# Designing a minibinder against the DUF6314 domain-containing protein of Chlamydiia bacterium

Target sequence: MKAEDLVGEWKISRTVRSPDGKAQGSMQGVGHFRPLEKNQLLYEEELWHQTEQKAHFRARKWYRYEFLTDRVSIYFHNEEKGRLFLTIPLSEMRGEAMCNQDQYILTWEWRSKSCYLTRYLIRGPKKNTLIESECIR

Starting binder sequence: MEDREITFKYYDISSEPSEKAVKDVKEVVKELSEEDTKKLIKSLKLVYDANLISEEVFEKFVESLK

Folding the sequences together gives this model.
Amino acid sequence: MKAEDLVGEWKISRTVRSPDGKAQGSMQGVGHFRPLEKNQLLYEEELWHQTEQKAHFRARKWYRYEFLTDRVSIYFHNEEKGRLFLTIPLSEMRGEAMCNQDQYILTWEWRSKSCYLTRYLIRGPKKNTLIESECIR
Amino acid sequence: MEDREITFKYYDISSEPSEKAVKDVKEVVKELSEEDTKKLIKSLKLVYDANLISEEVFEKFVESLK
């Protein structure tokens, strides 16, 4: 996985599952990887959920990706580079972090030039969820 | 009831709710029955479980909407 392979827009289909694997719902959206600096991309995603109560939830989220020789480090981003979220070794394509007593495990699967999958497993005293995303273009 | 777009911005795992998002959710709930409010809370739970709003945001909304 190289930075230039990610640059551009991706359609996101996201499924949220409970710990027992039961689907709780799905969301649709778009993600964008834009060049920032050498070996860095700004990632922005926008996901939406239309409720039955005439409310349209729109969620926007940002990360900064830094591509190193053997790993990708993912940082939070708020107008500038924030703190480190997690690191994914390129040999394993799986990274983990602890945030607020919750364990985050991210698995990345590169299927083709136009399709990648991500899986977040989040486990903790206050959150237990599996988030699966199919990103295509 | 007219459609409303409510935007959540999530910069960090410890993000707090924006004043605008809180106001927008409260405006929607003003026009809802108790039953429809519970359904909206379920929809907010989905957004939280998807890691798109922080725990602080979700808990504040749930408390204010009960």
């Amino acid at each position: 996985m190289k930075a230039e392979d990610l640059v551009g827009e991706w359609k996101i289909s996201r499924t949220v599952r409970s710990p027992d694997g039961k689907a709780q719902g799905s969301m649709q959206g778009v993600g964008h990887f834009r060049p920032l600096e050498k070996n860095q991309l700004l990632y922005e995603e926008e996901l939406w959920h239309q409720t039955e109560q005439k409310a349209h939830f729109r969620a926007r989220k940002w990360y900064r990706y830094e591509f190193l020789t053997d790993r990708v480090s993912i940082y939070f981003h708020n107008e500038e580079k924030g703190r480190l979220f997690l690191t994914i070794p390129l040999s394993e394509m799986r990274g983990e972090a602890m945030c607020n007593q919750d364990q985050y495990i991210l698995t990345w699967e590169w299927r083709s030039k136009s399709c990648y999958l991500t899986r977040y497993l989040i486990r903790g005293p206050k959150k237990n969820t599996l988030i699966e995303s199919e990103c295509i273009r | 009831m007219e459609d409303r777009e409510i935007t959540f911005k999530y910069y960090d795992i410890s993000s707090e709710p924006s004043e605008k998002a809180v106001k927008d959710v409260k405006e929607v709930v003003k026009e809802l029955s108790e039953e429809d409010t519970k359904k909206l809370i379920k929809s907010l739970k989905l957004v939280y479980d998807a890691n798109l709003i922080s725990e602080e945001v979700f808990e504040k909304f749930v408390e204010s909407l009960k």

All structures and effects on binding described here come from a prediction model, not from laboratory measurement.

## Design 1: F8Y+E55G

F8Y+E55G is predicted to impair binding. In the binder's first strand, F8 rests against target F57 and forms backbone hydrogen bonds with R58 and R60; Y8 lies by target Q53 and K54 instead. In the third helix, glycine removes the salt bridge from binder E55 to target K126. Disturbed strand pairing and the lost charge pair are both plausible causes. The starting sequence remains the working design.

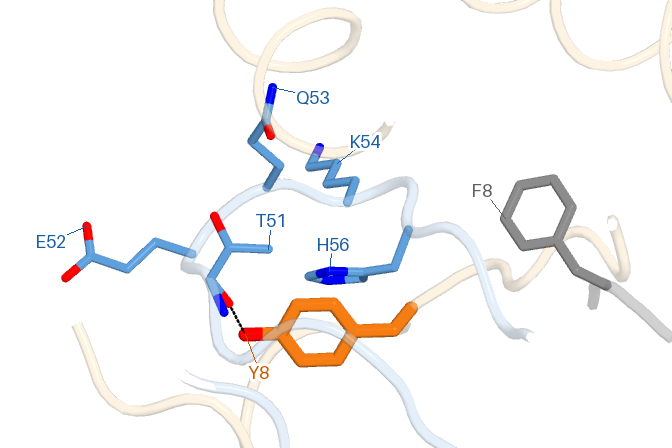
F8Y near target Q53, K54 and H56, with the old binder overlaid on the new pose, the old side chain gray, the new one orange and target residues blue. These views use one predicted model apiece and draw its polar contacts as dashes; the description keeps to bonds found in a majority of the models.

## Design 2: L40N+V47T

Predicted affinity decreases sharply with L40N+V47T, and neither swap is kept. Both sit in the binder's second helix, where L40 packs against target T51, Q53 and F57, and V47 against M27 and F57. N40 still meets F57 and hydrogen-bonds to Q53, but T47 only grazes target M27 and H49. Polar groups are costly to bury, so the patch around F57 probably prefers hydrocarbon, though the two swaps cannot be judged separately.

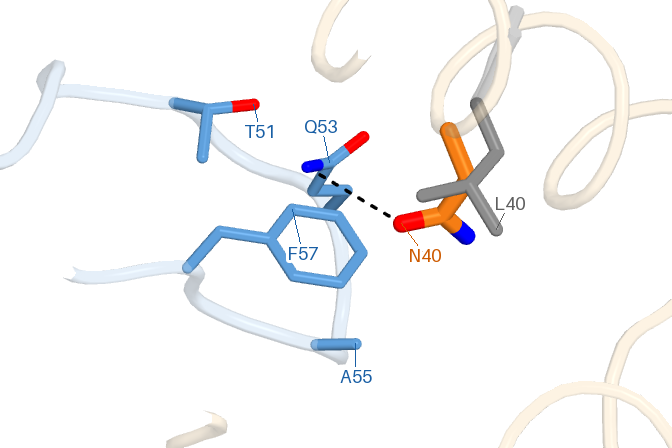
L40N beside target T51, Q53, A55 and F57.

## Design 3: K9L

K9L lowers predicted affinity and is dropped. Binder K9, in the first strand, lies against target W62 and near the like charge of R60. Leucine removes that possible repulsion but finds no stable contact, and binder E5 also loses its packing against target R58. The reach of lysine toward the aromatic ring may be worth more than its charge costs.

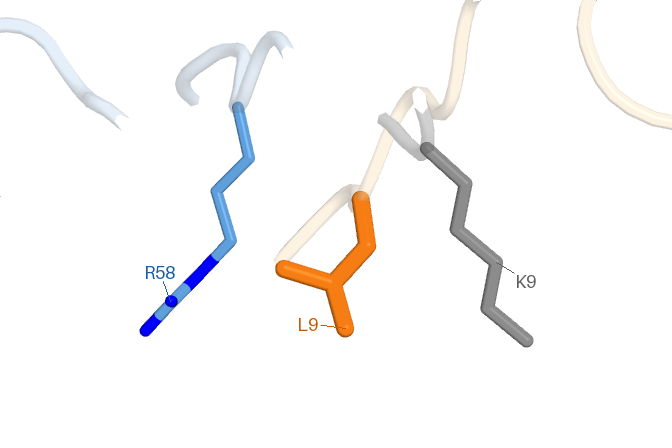
K9L near target R58, with the old binder overlaid on the new pose.

## Design 4: D12G

With D12G, predicted affinity decreases, so aspartate stays. In the loop after the binder's first strand, D12 packs against target F76 and forms a salt bridge with R83. Glycine has no side chain for either role and hardly reaches F76. Lost contact and a more flexible loop could both contribute.

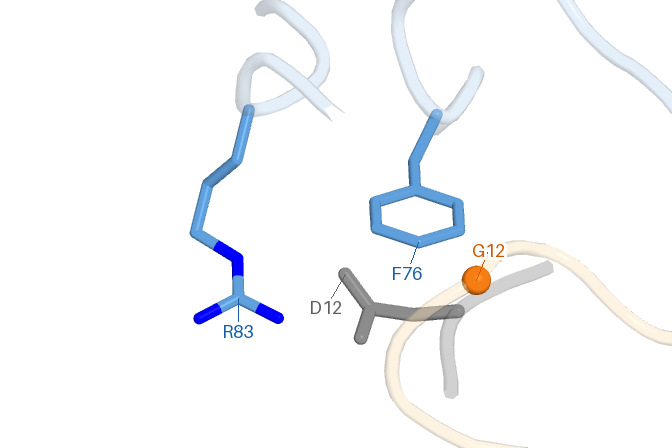
D12G beside target F76 and R83.

## Design 5: I6M+D12T

The pair I6M+D12T is predicted to impair binding and is discarded. Binder I6 pairs through its backbone with target H56 and R58 while its side chain meets F57; M6 holds no lasting contact. T12 lies against target R60 in place of F76 and R83. The pose shifts, and binder R4 loses its strand pairing too. Isoleucine's branched side chain favors strands, which may matter here, but either swap could drive the shift.

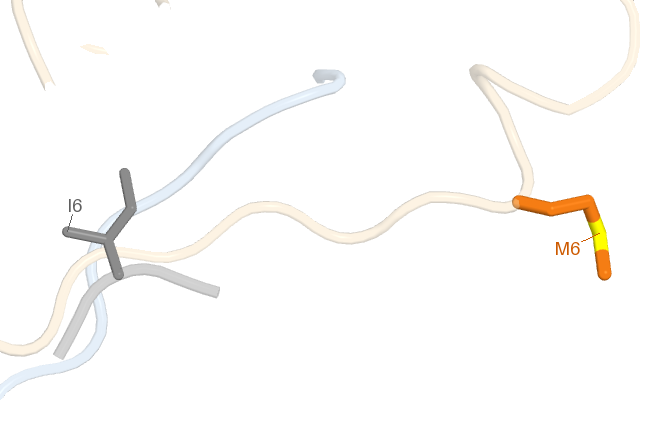
I6M, with the old binder overlaid on the new pose and no target residue close enough to draw.

## Design 6: L32I+E55V

Predicted affinity falls for L32I+E55V, leaving the working design as it is. Binder loop residue L32 touches target Q53, a contact that the differently branched isoleucine does not maintain. Valine at binder position 55 cannot replace the salt bridge to target K126. As in design 1, this suggests a useful charge pair, although E55 again changes alongside another residue.

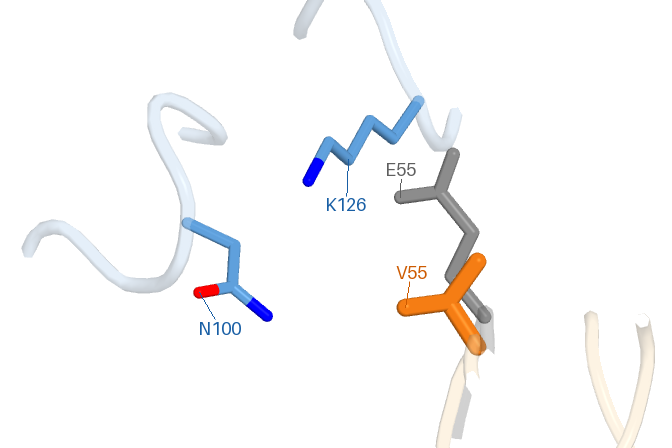
E55V beside target N100 and K126.

## Design 7: D49K

D49K is predicted to impair binding and is not retained. This residue in the binder's second helix keeps its backbone hydrogen bond to target T129, and binder L52 even gains contact with target K61, so the contacts do not explain the decline. One possibility is that a positive charge is unwelcome near target K127.

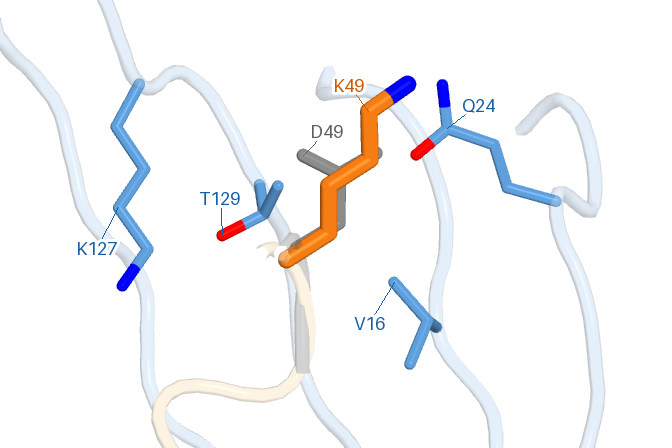
D49K among target V16, Q24, K127 and T129.

## Design 8: E35K

E35K leaves predicted affinity essentially unchanged. Neither glutamate nor lysine at this position in the binder's second helix makes steady contact with the target, which probably explains why a charge reversal is tolerated. The working design keeps E35.

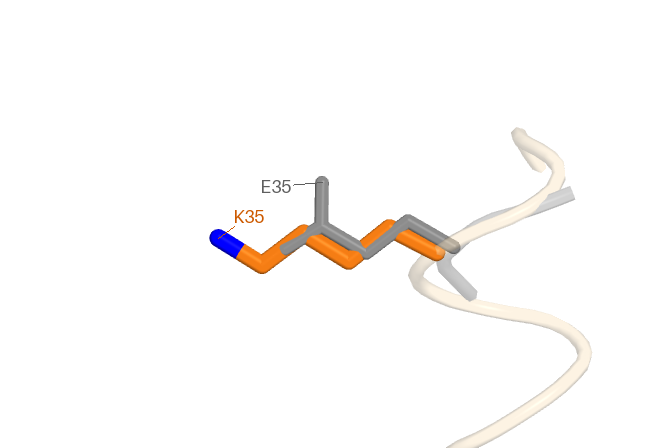
E35K, with no target residue close enough to draw.

## Design 9: I13P

Predicted affinity increases with I13P, which joins the working design. In the loop after the binder's first strand, I13 packs against target C99 and Y104, whereas P13 meets F76 and C99. Proline restricts the backbone and may hold its nonpolar ring in a favorable place. Binder D3 gains a hydrogen bond to target Q50, while binder D12 loses its salt bridge to R83. That bridge is therefore dispensable in this setting.

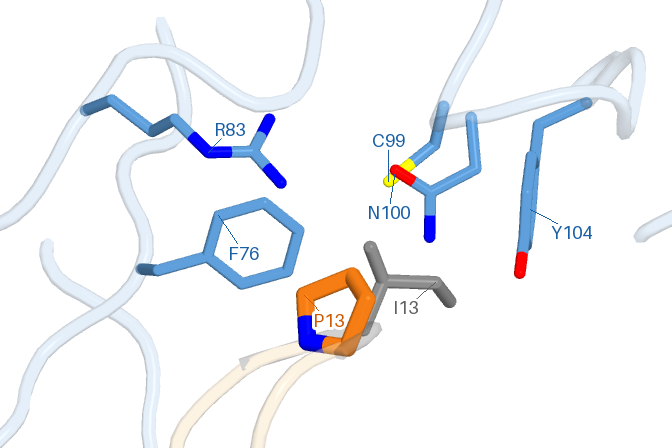
I13P among target F76, R83, C99, N100 and Y104.

## Design 10: Y11H

Y11H makes little difference to predicted affinity, and tyrosine stays. Both rings at this binder loop position pack against target W62 and N78. Histidine adds a hydrogen bond to the backbone of target H77 without evident benefit, suggesting that the shared packing matters more.

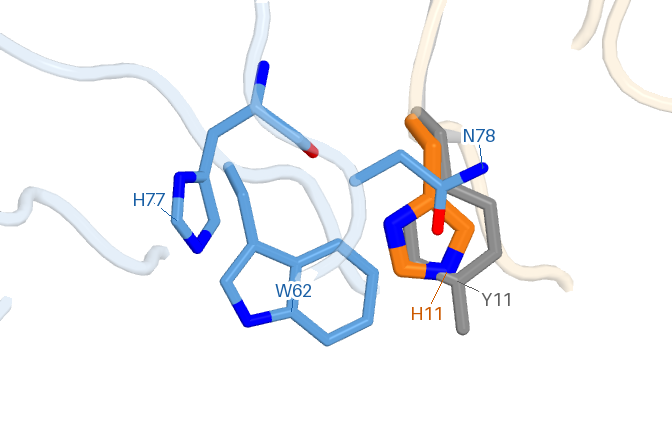
Y11H beside target W62, H77 and N78.

## Design 11: D3E

Predicted affinity holds about level with D3E, so the swap is not adopted here. Near the binder's N-terminus, either acid hydrogen-bonds to target Q50 and lies against K54. Glutamate adds a methylene group but preserves the charge and the partners, consistent with the neutral result.

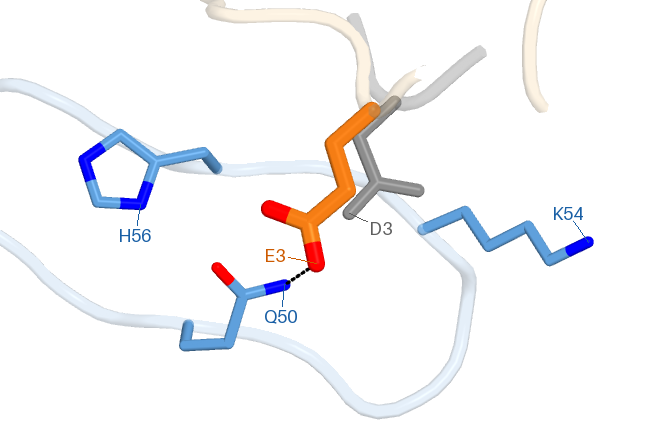
D3E beside target Q50, K54 and H56.

## Design 12: S54D

S54D decreases predicted affinity and is set aside. Binder position 54, in the loop before the third helix, has no stable target contact as either serine or aspartate. Binder L46 loses contact with target Q24, hinting at an indirect effect, but the contacts offer no clear explanation.

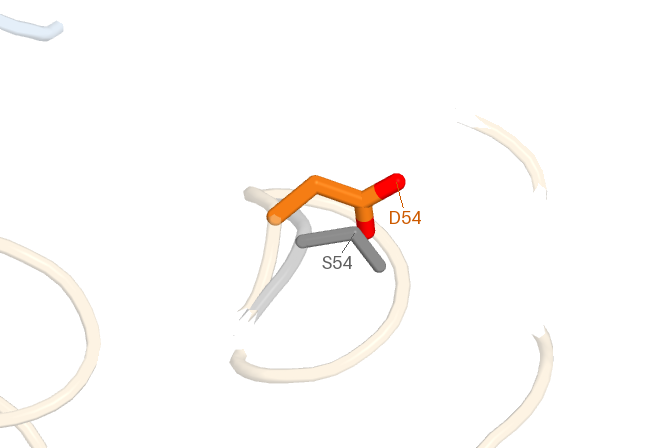
S54D, with no target residue close enough to draw.

## Design 13: D3E+Y48M

D3E+Y48M is predicted to improve binding greatly, and both swaps enter the working design alongside I13P. Binder E3 lies against target K54 and H56, without the hydrogen bond to Q50. In the binder's second helix, Y48 packs against target K127 and bonds to it through the backbone, whereas M48 has no persistent target contact.

Elsewhere, binder M1 gains contact with target K54, binder P13 reaches target Y104, and binder Y10 moves from target K61 to A59, while some packing by binder S43 and L46 is lost. Since D3E alone is neutral in design 11, the gain appears to need Y48M, either alone or together with E3. Replacing the bulky ring with a flexible chain may let the binder settle more favorably.

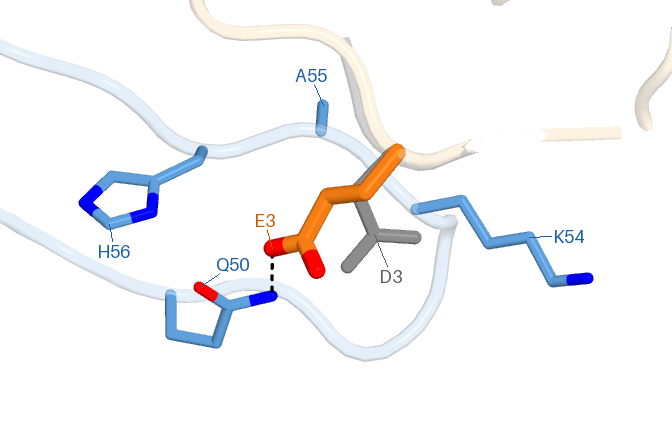
D3E beside target Q50, K54, A55 and H56.

## Design 14: E3D+E56I

With E3D+E56I, predicted affinity decreases, and the working design stands. Binder D3 regains the hydrogen bond to target Q50. In the binder's third helix, isoleucine removes a like-charge approach between E56 and target D102 but makes no steady contact itself. Both changes look helpful locally, yet the new contacts that binder M1, Y10 and P13 make in design 13 disappear. That wider rearrangement may outweigh them.

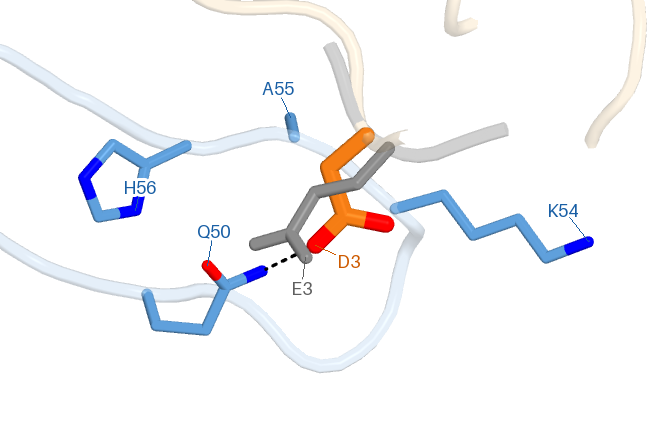
E3D beside target Q50, K54, A55 and H56.

## Design 15: I53L

I53L has no appreciable effect on predicted affinity and is not carried forward. This binder loop residue hydrogen-bonds to target K127 through its backbone, which leucine does just as well. Neighboring binder L52 gains contact with target I131, to no clear advantage.

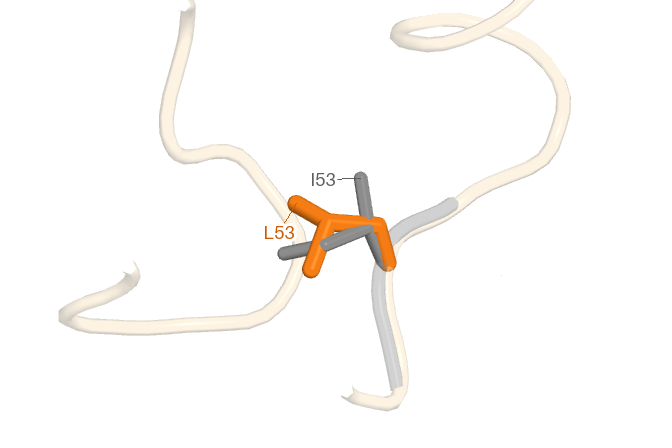
I53L, with no target residue close enough to draw.

## Design 16: E3D+R4K

E3D+R4K is predicted to impair binding, so neither swap is kept. Binder D3 still lies against target K54 and H56 and adds a hydrogen bond to H56, while K4 preserves the strand pairing of R4. As in design 14, binder Y10 loses target A59 and binder P13 loses target Y104. Both designs contain E3D, suggesting that glutamate matters once M48 is present, though neither isolates the reversal.

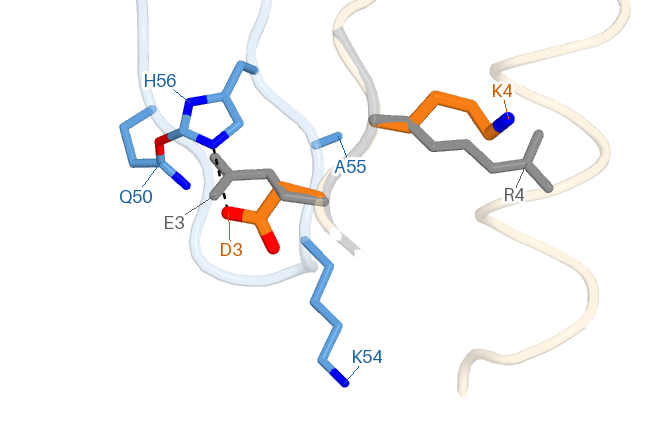
E3D+R4K near target Q50, K54, A55 and H56.

## The final binder

Design 13 is the best overall. It carries D3E+I13P+Y48M, has a confidently modelled interface and is predicted to bind far better than the starting design.

Final sequence: MEEREITFKYYDPSSEPSEKAVKDVKEVVKELSEEDTKKLIKSLKLVMDANLISEEVFEKFVESLK

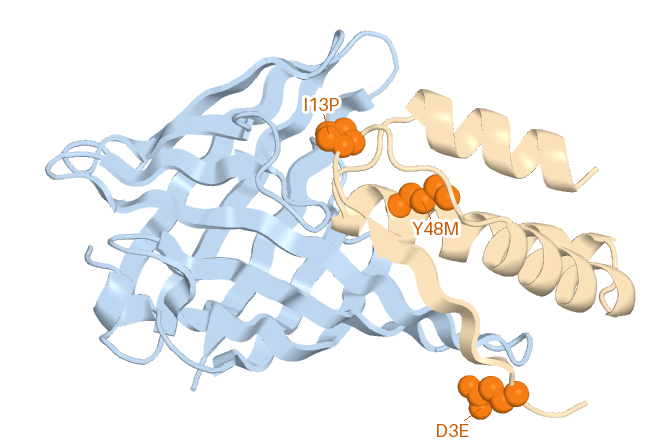
The whole final complex, with the target pale blue, the binder pale orange and side chains that differ from the start shown as orange spheres.

## What this target wants from a binder

The predictions favor a strand paired with target K54, H56, R58 and R60 through the backbones of binder R4, I6, F8 and Y10. Nonpolar side chains from that strand (I6, F8) and the second helix (L40, L44, V47) gather around target F57, with V47 also covering M27.

Along and beyond the strand, the predictions favor binder K9 and a ring at position 11, tyrosine or histidine, against target W62. Binder D12 meets target F76, and proline at position 13 fits against F76, C99 and Y104. Methionine is preferred to tyrosine at binder position 48, at least together with E3. Acidic binder residues D49, E55 and E59 complement target K126 and K127, while binder L52 packs against target K61, F85 and Y120.

The predictions disfavor leucine at binder position 9, glycine at 12, lysine at 49 and aspartate at 54. Paired swaps also caution against making binder positions 40 and 47 polar together, altering I6 or F8, or removing the charge of E55. An added hydrogen bond or a removed repulsion does not ensure a predicted gain, so each swap is best judged across the whole interface.